# Nanobody variants against a DUF1499 domain-containing protein

The target was a DUF1499 domain-containing protein from a Gemmatimonadota bacterium.

Target sequence: MTLWSALTKGAVTTAPSSDDPDLCGRTYTIPFGDVWDAVVRLTAGGLRGWKMIRWDDDTGLVEAEVHGRMLNLTSDISVSVTLDVNAQTRVDLAARKRGRWGDLGANRRRVRRFVRELDRQLNASEDQILRTGRMGSAA

Starting nanobody, numbered sequentially along the chain: QVQLQESGGGLVQAGGSLRLSCAASGNISVAKSMGWYRQAPGKEREFVAAIFSGDFTAYADSVKGRFTISRDNAKNTVYLQMNSLKPEDTAVYYCASDGPTYWGQGTQVTVSS

All structures and binding effects described here are computed estimates that only experiments could confirm.

## CDR2 and neighboring CDR1

With F52L, in the binder's CDR2, predicted binding was reduced relative to the starting design. The change replaced an aromatic ring with a smaller, branched hydrophobic side chain. Neither version could be placed reliably on the target, so no contact explained the result, and the starting design remained the parent sequence.

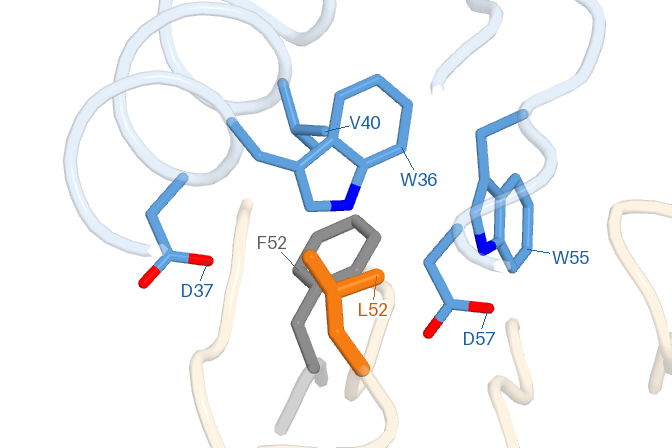
F52L near target D37, V40 and W55, with the old side chain in gray, the new one in orange and target residues in blue. Here and below, any dashes link polar atoms that lie close in one sampled model; the description keeps to bonds found in a majority of the models.

F56S, farther along CDR2, ranked lower than the parent sequence. A large ring gave way to a small hydroxyl-bearing side chain, but the binding geometry was uncertain both before and after, leaving the cause unknown.

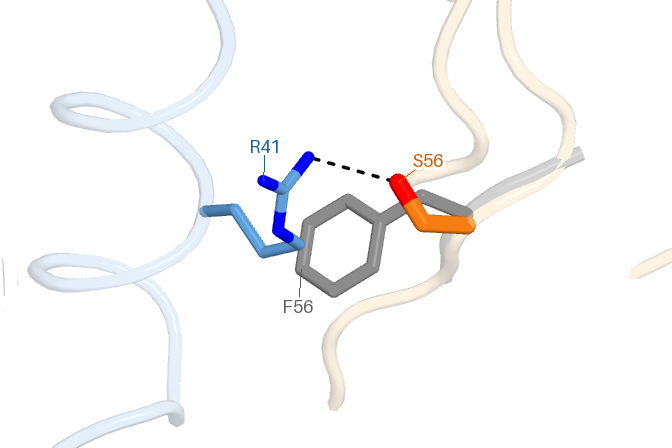
F56S beside target R41, with the old binder laid onto the new pose.

The variant G35Y/A50K/F56R was predicted to be harmful. It added bulk in CDR1 and positive charge in CDR2 without producing a dependable model of the complex. The loss could not be assigned to any single change, and none was kept.

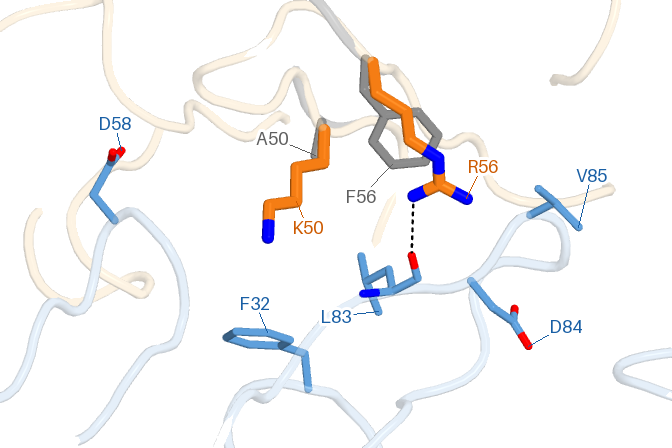
F56R and A50K with target F32, D58 and D84, the old binder overlaid on the new pose.

## CDR3 position 98 and CDR2

Computed binding went down with D98W, in CDR3. Exchanging the negative charge for a bulky indole left the nanobody's position on the target unresolved, and the change was dropped.

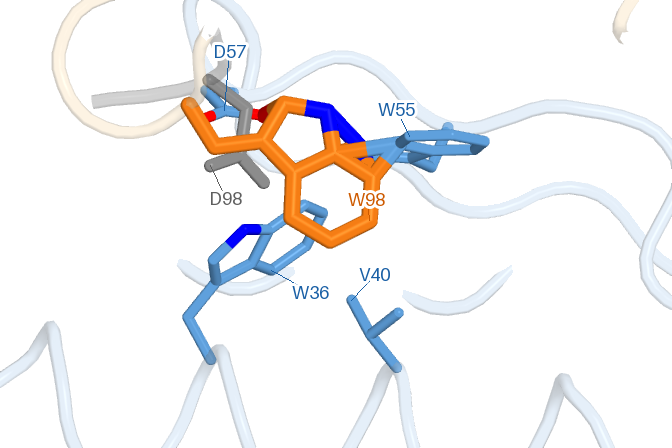
D98W with target W36, V40, W55 and D57, the old binder overlaid on the new pose.

A50I, at the start of CDR2, reduced predicted binding. Isoleucine offered more hydrophobic surface than alanine and needed more room, but there was no trustworthy structure to show whether either mattered. The parent sequence kept A50.

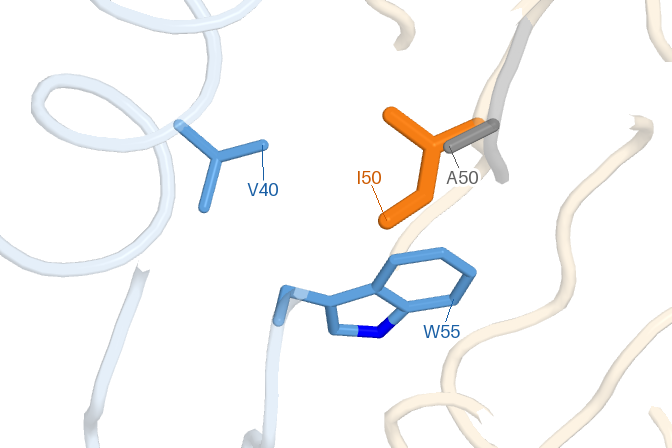
A50I near target V40 and W55.

The conservative change D98E ranked lower. It preserved the acidic group on a longer side chain, and the binding mode stayed uncertain, so the starting design was still the parent sequence.

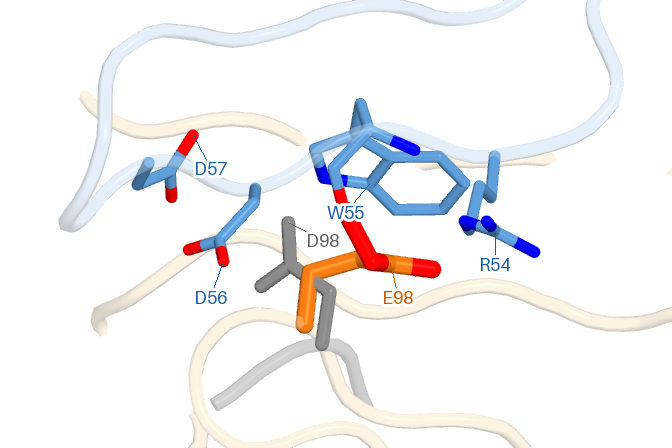
D98E alongside target R54, W55, D56 and D57.

With D98S, predicted binding was greatly improved. The nanobody now took up a well-defined position, in which its S98 rested against target W55 and D57 and hydrogen-bonded to the backbone of D57. The original aspartate had probably been a poor neighbor for the target's acidic stretch of D56, D57 and D58, and glutamate would have shared that problem. Tryptophan had removed the charge without helping, which suggested that small size or a hydroxyl mattered too. The D98S variant became the parent sequence.

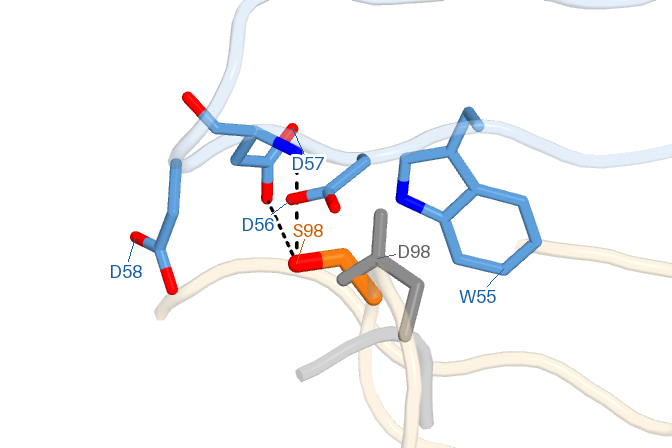
D98S alongside target W55, D56, D57 and D58.

G54S, in CDR2, was predicted to be helpful. Glycine had made no consistent contact with the target, whereas serine brushed D37 and R41 on a target helix. A small polar group plausibly suited these charged residues, although such light contact was only a partial explanation. The change was carried forward with D98S.

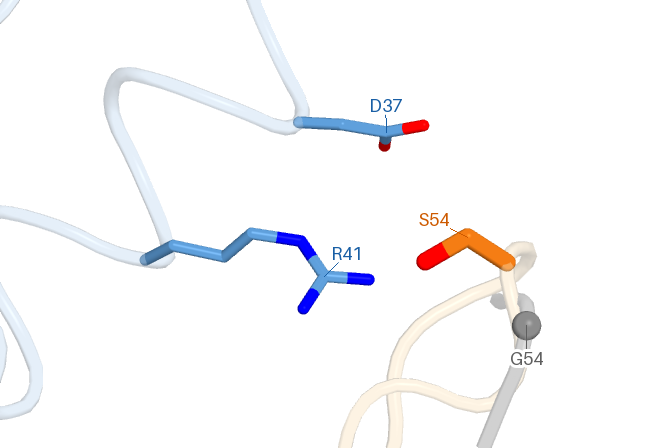
G54S near target D37 and R41.

## CDR3 along the target strand, and CDR1

Computed binding went down sharply with I28T/G99R/P100G. Binder position 28, in CDR1, had no lasting target contact as either residue, and position 100 only grazed target R54 in both forms. The new R99 kept the backbone hydrogen bonds that glycine had made to target R54 and W55, and added salt bridges to target D56 and D58.

Elsewhere, however, binder F47 lost its packing against target W55, binder S98 lost its packing against target W55 and D56, and binder E44 came close to the like-charged target E65. The salt bridges apparently did not make up for a poorer fit around the tryptophan. A more flexible loop with glycine in place of proline may also have contributed, but the changes were not separated, and all were discarded.

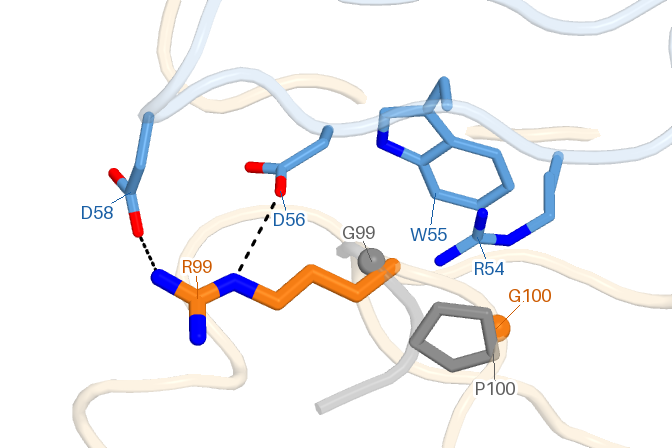
G99R and P100G with target R54, W55, D56 and D58.

P100L, made alone, reduced predicted binding. Leucine lay against target R54, which proline had only skimmed, while binder S98 gained a hydrogen bond to target D57 and stopped packing against target D56. These mixed shifts did not clearly account for the loss. The parent sequence stayed at G54S/D98S.

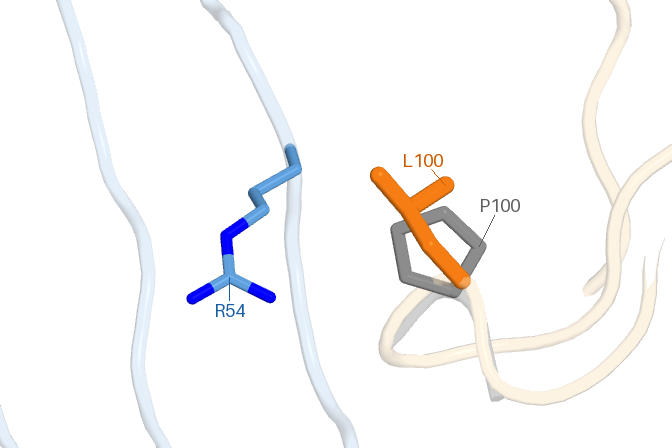
P100L beside target R54.

## Around target W55

F52L, now made in a parent sequence with a defined interface, left predicted binding essentially unchanged. Phenylalanine had contacted target V40, M52 and W55, and leucine contacted D37, V40 and W55. In the binder's framework, E46 gained a salt bridge to target K51 and F47 reached target A44, though E44 approached target E65. Meanwhile, binder K32 lost its salt bridge to target D58, and binder S33 and F56 lost packing against target W55 and V40, respectively. Gains and losses seemed to cancel, and the variant was not adopted.

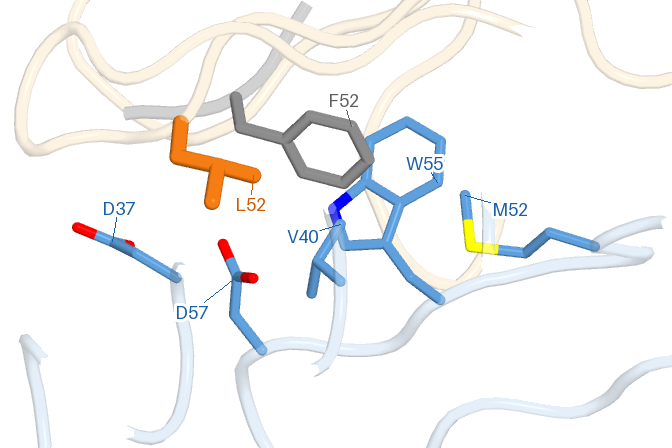
F52L among target D37, V40, M52 and W55.

G35D, in CDR1, was predicted to be very harmful. Glycine had sat in faint contact with target W55, and with aspartate the complex could no longer be modelled reliably. A likely reason was that this spot had little room for a side chain, particularly a carboxylate that would have to shed water beside an aromatic ring. G35 was retained.

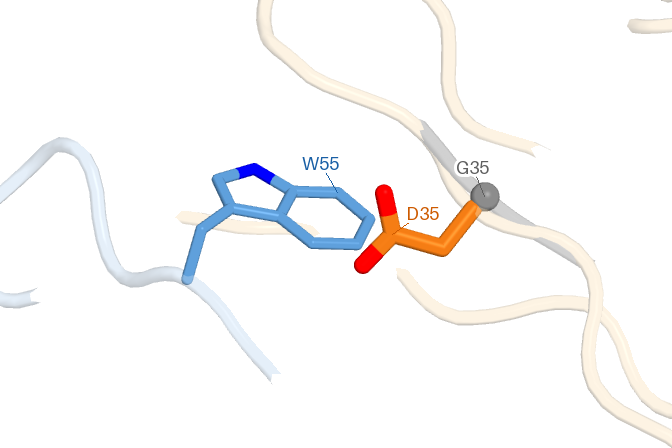
G35D beside target W55, with the variant laid onto the earlier design's pose.

The combination M34L/F52L/P100L improved predicted binding. Binder L34, in CDR1, had the same marginal contact with target W55 as methionine. Binder L52 again met target D37, V40 and W55, and L100 again leaned on target R54. In the framework, binder Y37 gained packing against target I53, and F47 against target A44. On the other side of the balance, binder E44 neared target E65, binder F56 lost target V40, and binder S98 lost target D56.

In the same parent sequence, F52L alone had been predicted to be harmless and P100L alone harmful. M34L was never tested alone, so the benefit could have come from it or from the changes acting together, perhaps by seating the framework more closely on the target strand. All three entered the parent sequence.

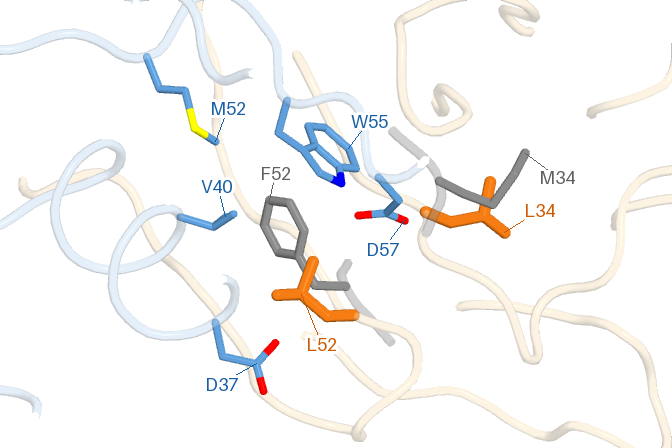
F52L and M34L with target D37, V40, M52 and W55.

S98K ranked far lower. Serine had nestled against target W55 and hydrogen-bonded to the backbones of W55 and D57, as well as to the D57 side chain. Lysine exchanged all of this for packing and a salt bridge with target D56. Binder L52 also lost target W55, and binder A58 lost target V40 and R41. Together with the aspartate, glutamate and tryptophan results, this suggested that position 98 needed a compact, neutral hydrogen-bonding group more than a complementary charge. Serine stayed.

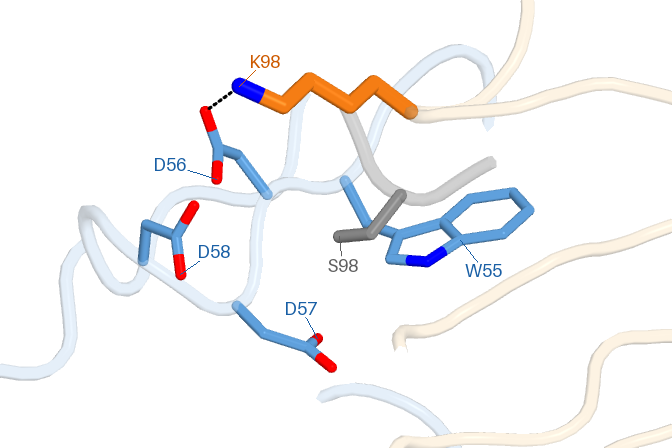
S98K alongside target W55, D56, D57 and D58.

With G35A, computed binding went down steeply. Alanine made fuller contact with target W55 than glycine had, but binder S33 lost its hydrogen bond to that tryptophan, and binder F47 and A50 no longer packed against it. A new hydrogen bond from binder K64 to the backbone of target G45 did not appear to compensate. Even a methyl group seemed enough to dislodge W55 from its other partners, consistent with the crowding inferred for G35D. The parent sequence kept glycine.

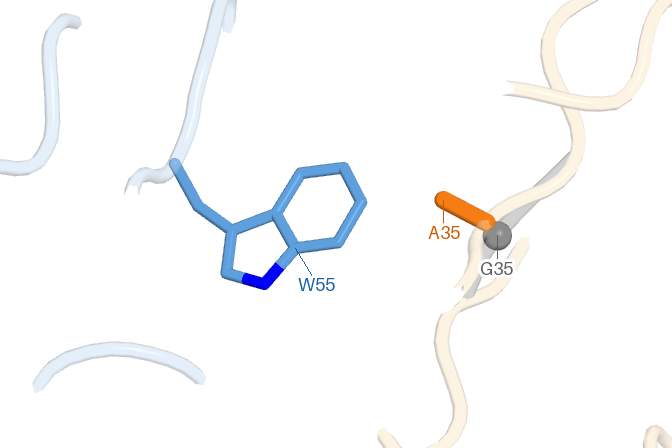
G35A beside target W55.

## CDR2 against the target helix

F56A ranked higher and was carried forward. Phenylalanine had lain across target D37 and R41, whereas alanine contacted only D37, and binder L52 lost its packing against target W55. The contacts alone therefore did not explain the gain. Removing the ring may have let CDR2 settle more easily against the charged face of the helix. Small size was not a general rule, however, since F56S had ranked lower in the starting design, where the binding mode was undefined.

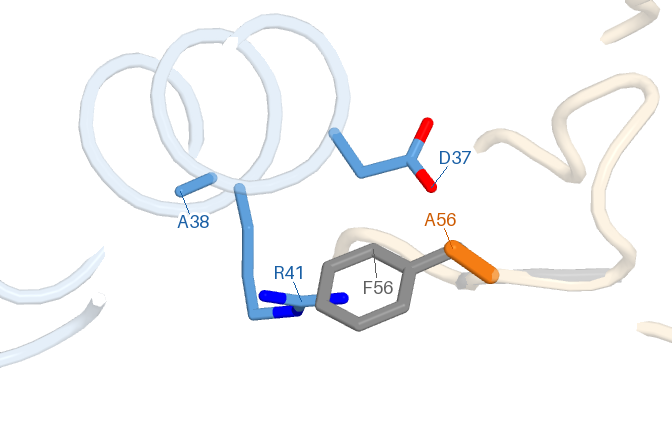
F56A near target D37, A38 and R41.

## The whole interface

The best design overall carried M34L/F52L/G54S/F56A/D98S/P100L. Its predicted binding was greatly improved over the starting design, and its interface was modelled with confidence.

Final sequence: QVQLQESGGGLVQAGGSLRLSCAASGNISVAKSLGWYRQAPGKEREFVAAILSSDATAYADSVKGRFTISRDNAKNTVYLQMNSLKPEDTAVYYCASSGLTYWGQGTQVTVSS

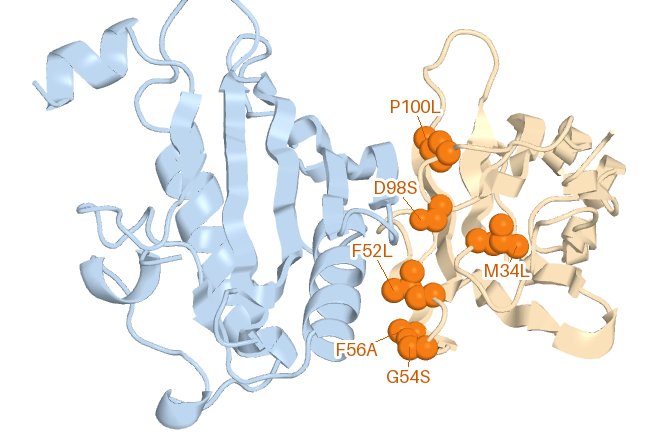
The whole final complex, with the target in pale blue, the binder in pale orange and side chains that differ from the start as orange spheres.

The predictions favored a binder that cradled target W55 and followed the neighboring backbone. Binder S33, Y37, F47, A50 and S98 surrounded the tryptophan, with G35 apparently leaving it room. Small, neutral S98 gave the clearest gain of any single change and hydrogen-bonded to target W55 and D57. Binder G99 and Y37 bonded to the backbone of the target strand at W55 and I53, respectively.

Along the target helix, the favored CDR2 side chains were modest in size: L52 against target D37 and V40, polar S54 hydrogen-bonded to D37, A56 beside D37, and A58 against V40 and R41. The backbone of binder T57 bonded to target R41, and binder D61 met target G45 and G46. Leucines at binder positions 34, 52 and 100 were supported only as a set, and the closeness of binder E44 to target E65 remained a possible liability.

The predictions argued against adding a side chain at binder position 35 and against charged or bulky residues at 98. Variants that gained salt bridges to the target's acidic stretch while losing contacts with W55 ranked far lower, so the models favored preserving the close fit around that tryptophan over adding complementary charge.